The target is a DUF4198 domain-containing protein from the bacterial family Sphingomonadaceae. The site considered here consists mostly of β-strands, with a few loop and helix residues, and mixes hydrophobic, polar and charged side chains.

Target sequence: MPALLPLIRGAQRSKFDLLGNATSITTAQPFTVKVLYGGKGLAKTDVTLFREAGFYDGKKVAAELHTDASGKFTVTPPDAGRYLLLARYRDMAPSGAAARYYSYCVTLAFEAM

The starting design, a 63-residue minibinder: MIHIHESTFAYDDDEEEIIQIVGFSEDDNYIYTLYFVLRKKGKKRKFAEIYNLKTGEAIIKEL

Modelled complex:
Amino acid sequence: MPALLPLIRGAQRSKFDLLGNATSITTAQPFTVKVLYGGKGLAKTDVTLFREAGFYDGKKVAAELHTDASGKFTVTPPDAGRYLLLARYRDMAPSGAAARYYSYCVTLAFEAM
Amino acid sequence: MIHIHESTFAYDDDEEEIIQIVGFSEDDNYIYTLYFVLRKKGKKRKFAEIYNLKTGEAIIKEL
């Protein structure tokens, strides 16, 4: 499957992906996530952490995170509850495609205890 | 519980994705994301991405 077409799950699983190694997530304990594009870490990329409880008190963005040179970042949930990590990346569509850009969005929903 | 979902959007030259708003449904079974796509000409487009935390399924709807 071509890697630049809409939402592709094929030889590389996902074109734009998040990869974490935590089996459980605990408040005040950092865990590491890697942002992948085409199987490689995506450096210097913004990632937003949303907190469910923040929607009730007007602080829905819990953190603005940034990947390092290898595409990794860490998140330390401040409170128990539900969270959403969101990363986006826009790339030029291949020459001859019907669209000019492909915009990728990946989310990772988790609960911290 | 950890759930991962990927979406891909295709845009032409006169569209620009600008704003997203993220929320949880009142019964905590869904995550939704609203996308706003501004256009140089014409009306803006709005999309909702609705993720079902119980099933792992997601849909995208233009509003």

Every structure and binding effect described here is computed, and none is measured. Each candidate is made from the running best, initially the starting design, and compared with it.

What does H5Y do in the binder's first strand? The starting design has no reliable placement on the target, so His5 has no known partners.

The change is predicted to be harmless, but it brings no gain and is not kept. The larger aromatic ring leaves the placement uncertain.

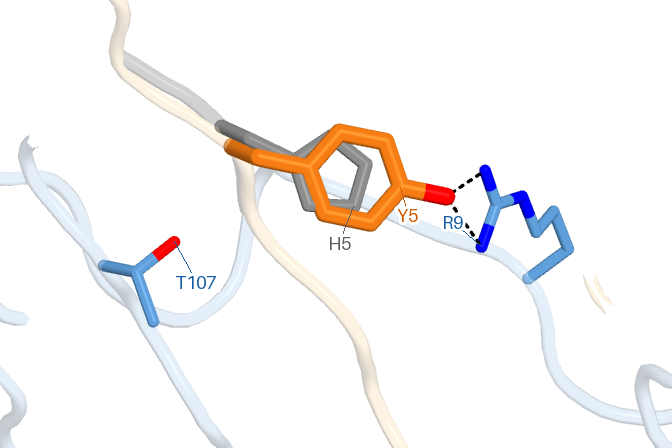
H5Y is shown with the old side chain in gray, the new one in orange, and target Arg9 and Thr107 in blue. The close-ups each come from a single predicted structure, whose polar contacts are dashed; the text counts only contacts that most of the models share.

What if E6Q removes a charge from the first strand while F24H makes a second-strand ring more polar? Neither original residue has assignable contacts.

This candidate is expected to bind about as well as the start, which remains the running best. No trustworthy pose emerges to show what either side chain does.

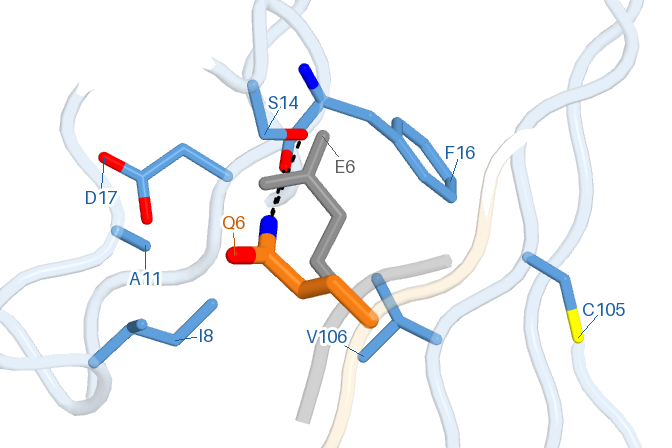
E6Q is shown with target residues including Ser14, Phe16 and Asp17.

How does the binder fare with A10L, which enlarges a first-strand side chain, and D12S, which removes a charge from the following loop?

The pair is predicted to be harmful and is dropped. With the pose still unresolved, contacts cannot explain the loss, and neither change can be blamed alone.

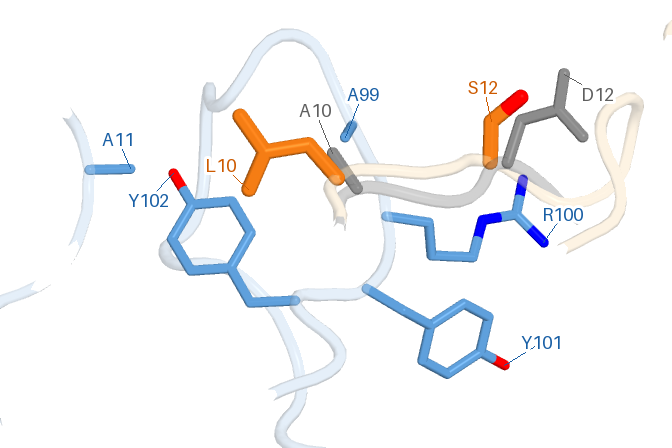
A10L and D12S appear with target Ala99, Arg100, Tyr101 and Tyr102.

What happens when A10L comes instead with F9Y, which adds a hydroxyl to the neighboring ring?

A weaker binder is expected, again without a settled pose. Binder Leu10 is common to both harmful pairs, which makes it a suspect, but it is not tested alone.

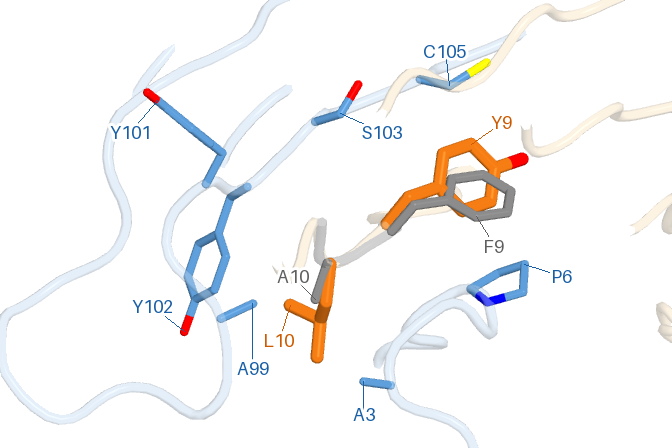
F9Y and A10L are drawn with target residues including Tyr101, Tyr102, Ser103 and Cys105.

What is the effect of Q20R, which puts a positive charge in place of a neutral amide on the second strand?

It is predicted to be harmless, and the running best stays as it is. The arginine does not give the binder a definite position on the target.

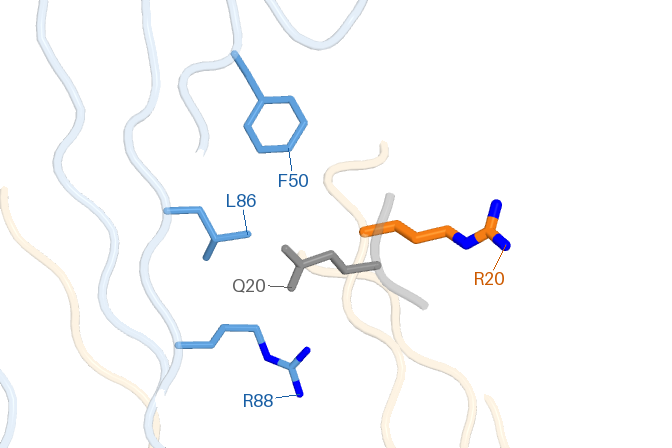
Q20R is shown with target Phe50, Leu86 and Arg88.

Does it matter if N29D turns a binder loop amide into an acid of nearly the same shape?

The predicted stability of the complex is essentially unchanged, and the change is left behind. The pose remains too uncertain to assign the new charge a partner.

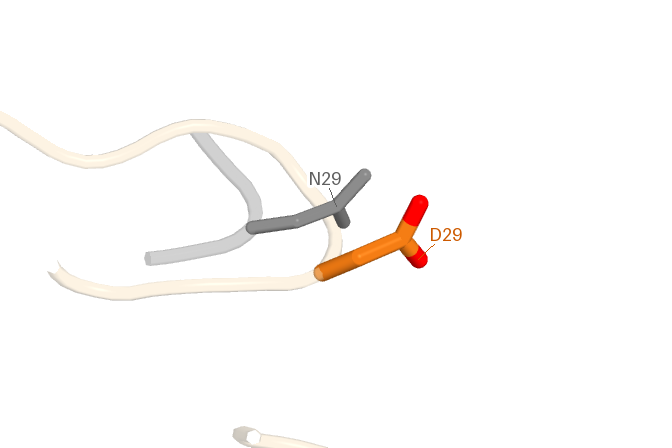
N29D is shown with the old binder laid onto the new pose, and no target residue is near enough to draw.

What follows from two tyrosines on the second strand, E17Y and F24Y? One replaces an acid, and the other adds a hydroxyl to a ring.

Together they are predicted to destabilize the complex, so both are discarded. Lost charge or added bulk could be responsible, but there is no dependable structure to decide.

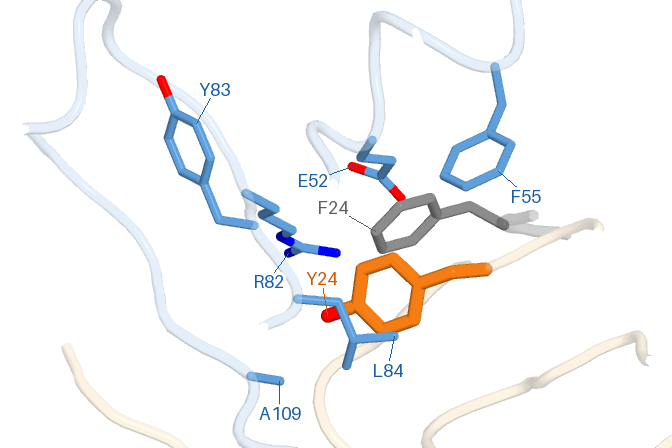
F24Y appears with target residues including Glu52, Phe55, Arg82 and Leu84.

How does the first strand respond to F9P, which trades an aromatic side chain for proline?

The change is predicted to be harmful and is not kept. No firm pose is available, but proline lacks a backbone NH and fits poorly within β-strands, so disrupted strand pairing is a reasonable inference.

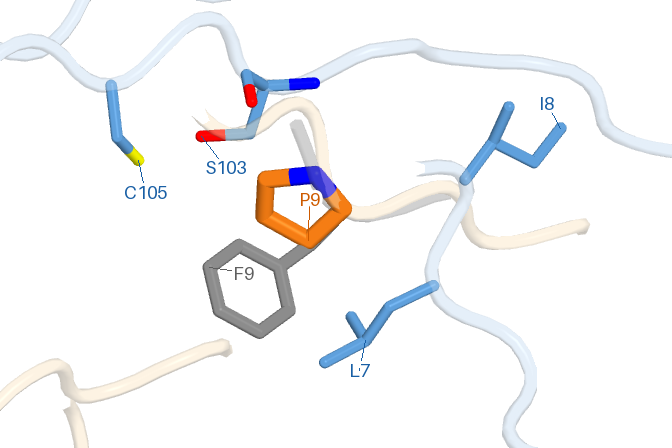
F9P is drawn with target Leu7, Ile8, Ser103 and Cys105.

What comes of T8I on the first strand with Q20E on the second? Neither binder Thr8 nor Gln20 has established contacts.

The pair is predicted to be helpful and gives a new running best, now with a defined pose. Binder Ile8 rests against target Leu5, Leu7, Tyr102 and Tyr104, and its backbone hydrogen-bonds to that of Leu5. Binder Glu20 forms a salt bridge with target Lys60.

Isoleucine keeps threonine's strand-friendly branching while offering a fully nonpolar surface to those leucines and tyrosines. An acid at position 20 can pair with a basic target residue, as the earlier arginine could not. Both reasons are plausible, and the credit cannot be divided.

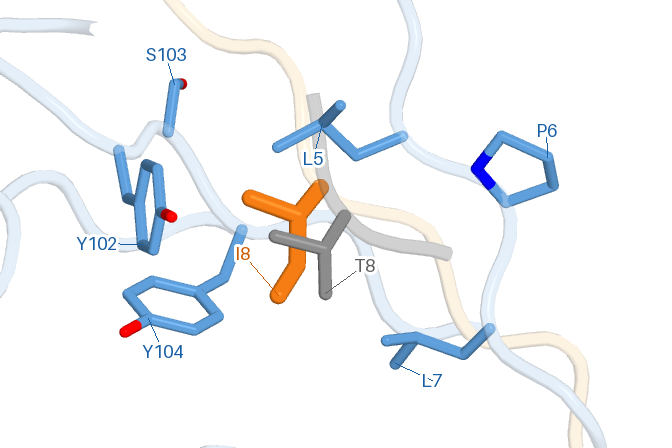
T8I is shown with target residues including Leu5, Leu7, Tyr102 and Tyr104.

What do H3A and E15V do? Binder His3, in the first strand, lies against target Ala109 and pairs with its backbone. The backbone of binder Glu15, in a loop, hydrogen-bonds to target Arg90.

This candidate is expected to be a stronger binder, and both changes are carried forward. Binder Ala3 keeps the backbone pairing, while Val15 has no lasting contact. The pose shifts: binder Met1 pairs with the backbone of target Glu111, and binder Tyr11 and Asp12 settle against target Tyr102 and Ala99, respectively. Some contacts with target Leu5 and Thr107 go, but binder Glu6 also moves away from the like-charged target Asp17. The gain may come from this reseating of the strand, though neither change is isolated.

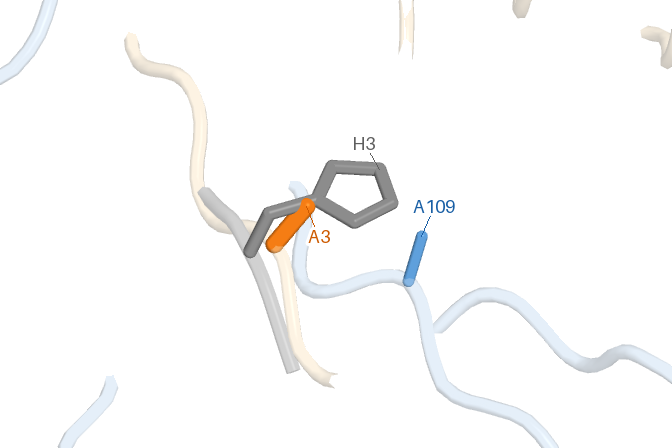
H3A appears with target Ala109.

What happens when I18V shortens a second-strand side chain by one carbon? Binder Ile18 hydrogen-bonds through its backbone to target Arg90.

The change is predicted to destabilize the complex, so isoleucine stays. Binder Val18 only grazes target Arg90. Since valine has the same backbone groups, the larger side chain may help indirectly by holding them in position.

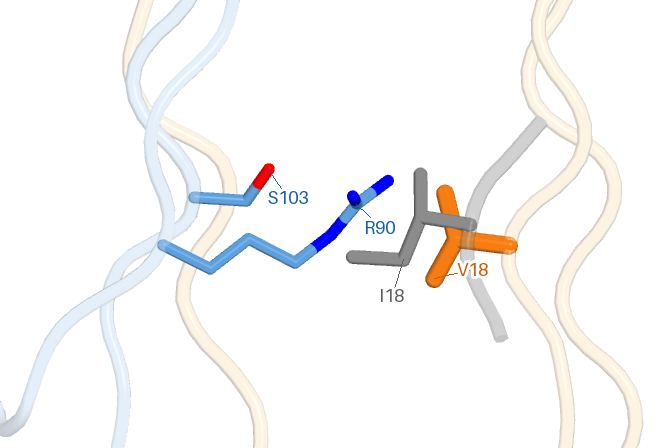
I18V is drawn with target Arg90 and Ser103.

How do H5N and N29W fare together? Binder His5 pairs with the backbone of target Thr107, and binder Asn29 just brushes target Arg82 from its loop.

They are predicted to be harmful and are dropped. Binder Asn5 keeps the pairing and hydrogen-bonds to target Arg9, while binder Trp29 finds no steady partner. The pose moves, and binder Tyr11 trades target Tyr102 for Leu4 as binder Ile18 loses its bond to target Arg90. These distant losses may outweigh the new hydrogen bond.

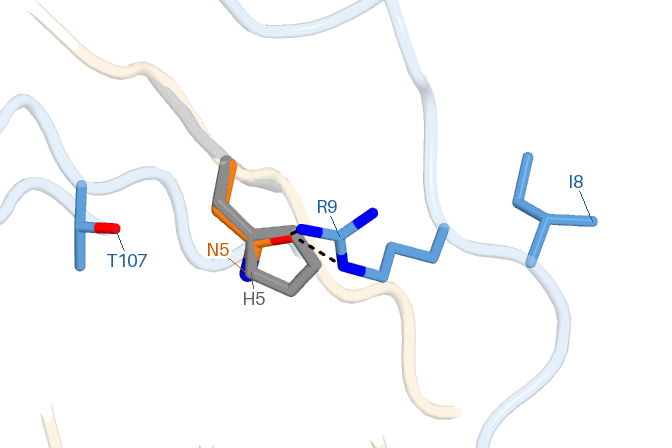
H5N is shown with target Ile8, Arg9 and Thr107.

What if Y11L and F24L replace two aromatics with leucine? On the first strand, binder Tyr11 lies against target Tyr101, Tyr102 and Ser103, with backbone bonds to target Ala3, Arg100 and Tyr101. On the second, binder Phe24 nestles among target Glu52, Phe55, Arg82, Tyr83 and Leu84.

A weaker binder is expected, and both rings stay. Binder Leu11 keeps the backbone bonds to target Arg100 and Tyr101 but packs only against Ser103. Binder Leu24 touches just target Glu52 and Tyr56, and binder Asp12 and Asp13 lose hydrogen bonds. Leucine probably cannot cover the surfaces that the flat rings do, though the cost of each change is unknown.

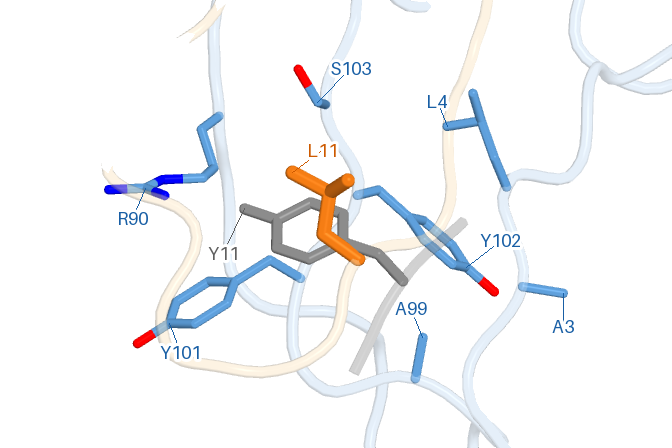
Y11L appears with target residues including Tyr101, Tyr102 and Ser103.

What results from I8W with D28H? Binder Ile8 now pairs with the backbone of target Leu7 and touches Leu7, Tyr102 and Tyr104. Binder Asp28, in a loop, makes a salt bridge and a backbone hydrogen bond to target Arg82, while lying near the like-charged target Glu52.

The pair is predicted to destabilize the complex and is set aside. In a shifted pose, binder Trp8 keeps the tyrosines but loses target Leu7, and binder His28 has no persistent contact. Losing the salt bridge may cost more than relieving the repulsion gains, and tryptophan may be too bulky here.

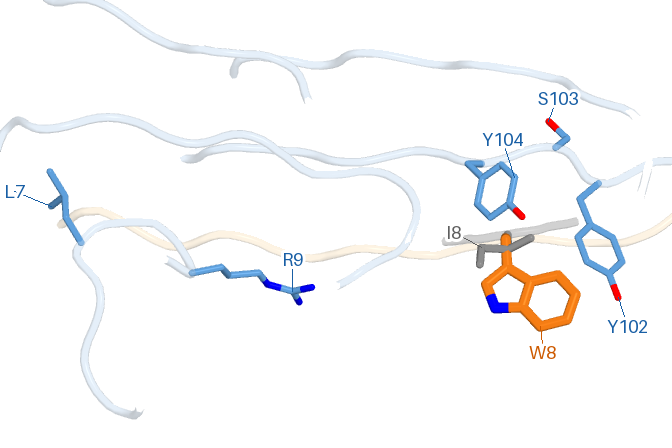
I8W is drawn with target residues including Leu7, Tyr102 and Tyr104.

What does Y11I do on its own? Binder Tyr11 still spans target Tyr101, Tyr102 and Ser103.

It is predicted to be harmful, so tyrosine stays. Binder Ile11 touches target Tyr101 and Ser103 but loses Tyr102 and the backbone bond to target Ala3. Binder Asp12 and Asp13 again lose their hydrogen bonds to target Arg100 and Tyr101. Both aliphatic replacements share this pattern, suggesting that the tyrosine supplies packing and also positions the following loop.

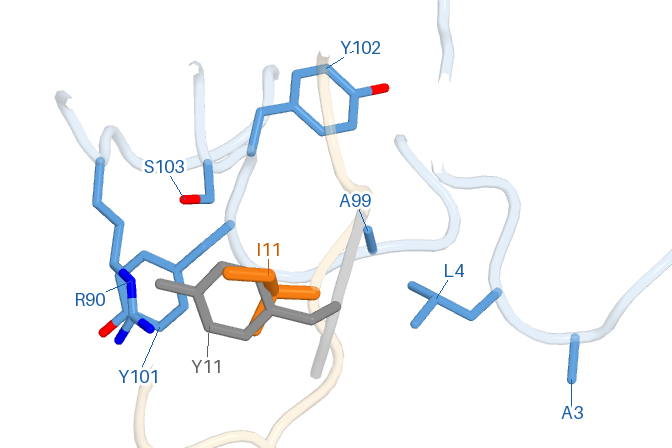
Y11I is shown with target residues including Ala3, Tyr101, Tyr102 and Ser103.

What about I21M on the second strand, where binder Ile21 has no consistent contact with the target?

The change is predicted to stabilize the complex and joins the running best. Binder Met21 makes no steady contact either. Binder Glu6 gains a hydrogen bond to the backbone of target Phe16, but that bond also appears in both harmful candidates that replace Tyr11. The contacts do not explain the gain.

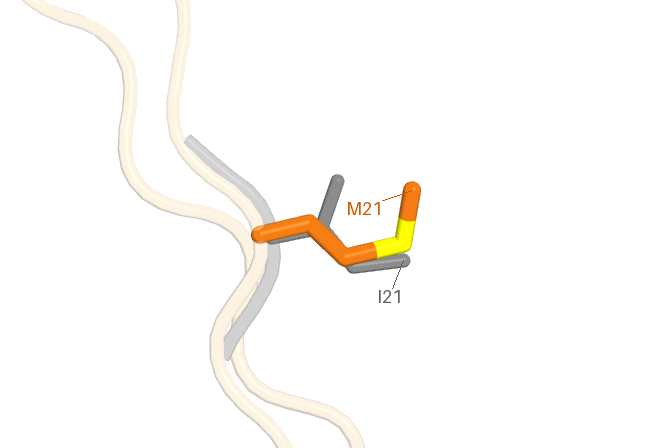
I21M is shown with no target residue close enough to draw.

How does A10K affect the first strand? Binder Ala10 touches target Tyr102 and shares a backbone hydrogen bond with target Leu5.

This candidate is expected to be a stronger binder and becomes the running best. Binder Lys10 stays against target Tyr102 but gives up the backbone bond, and binder Ile8 and Ile2 release target Leu7 and Leu108, respectively. In exchange, binder Ile4 meets target Ile8, and binder Glu20 lies against target Arg88 and hydrogen-bonds to Ser103.

The lysine forms no salt bridge with the target, so the benefit may lie in these adjustments. Its charged tip may also suit partial exposure better than leucine does, although A10L was tried only in pairs on the starting design.

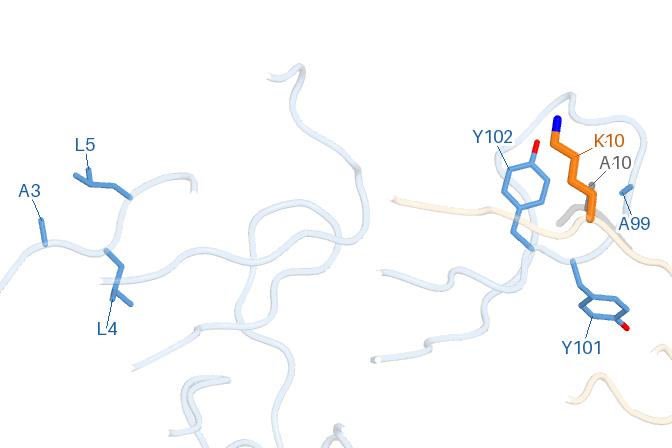
A10K appears with target residues including Leu5, Tyr101 and Tyr102.

What happens when Y51W enlarges a ring on the fourth strand? Binder Tyr51 has no regular partner on the target.

The change is predicted to be very harmful and is rejected. Binder Trp51 reaches target Thr107 and Ala109, and binder Asp14 gains a salt bridge with target Arg90. However, binder Tyr11 loses its packing against target Tyr101, and binder Glu6 switches its hydrogen bond from target Phe16 to Ser14. The large ring may crowd the target strand that the binder pairs with, though the contacts do not account for so large a loss.

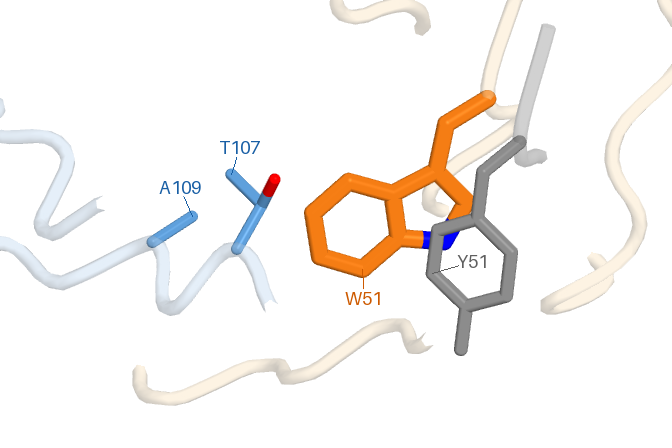
Y51W is drawn with target Thr107 and Ala109.

The best design overall carries H3A, T8I, A10K, E15V, Q20E and I21M. It is expected to be a far stronger binder than the start, and its interface is modelled with confidence.

Its sequence: MIAIHESIFKYDDDVEEIIEMVGFSEDDNYIYTLYFVLRKKGKKRKFAEIYNLKTGEAIIKEL

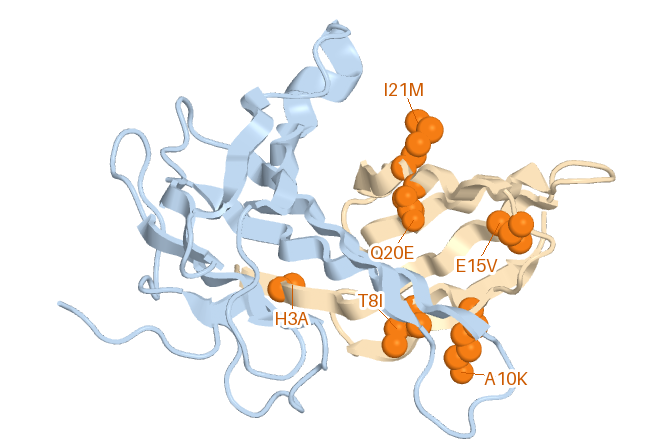
The final complex is shown with the target in pale blue, the binder in pale orange, and side chains that differ from the start as orange spheres.

For this target, the predictions favor a binder that extends its β-sheet. The backbones of binder residues 1, 3, 5, 7, 9 and 11 pair in turn with target Glu111, Ala109, Thr107, Cys105, Ser103 and Tyr101. Along that strand, alanine suffices at position 3, isoleucines at 2, 4 and 8 provide nonpolar packing, and lysine at 10 and tyrosine at 11 lie against target Tyr102.

Beside the strand, hydrophobic binder residues Val22, Phe24 and Ile31 cover the patch around target Leu84. Binder acids meet the target's arginines: Asp13 pairs with Arg100, Glu17 and Glu20 with Arg88 and Arg90, and Asp28 with Arg82. Single changes also favor isoleucine at 18 and methionine at 21, probably indirectly.

The predictions disfavor proline in the pairing strand, an aliphatic residue at 11 and, above all, tryptophan at 51. Evidence from paired changes adds a more tentative warning against tryptophan at 8, leucine at 24, and removing the acids at 17 or 28.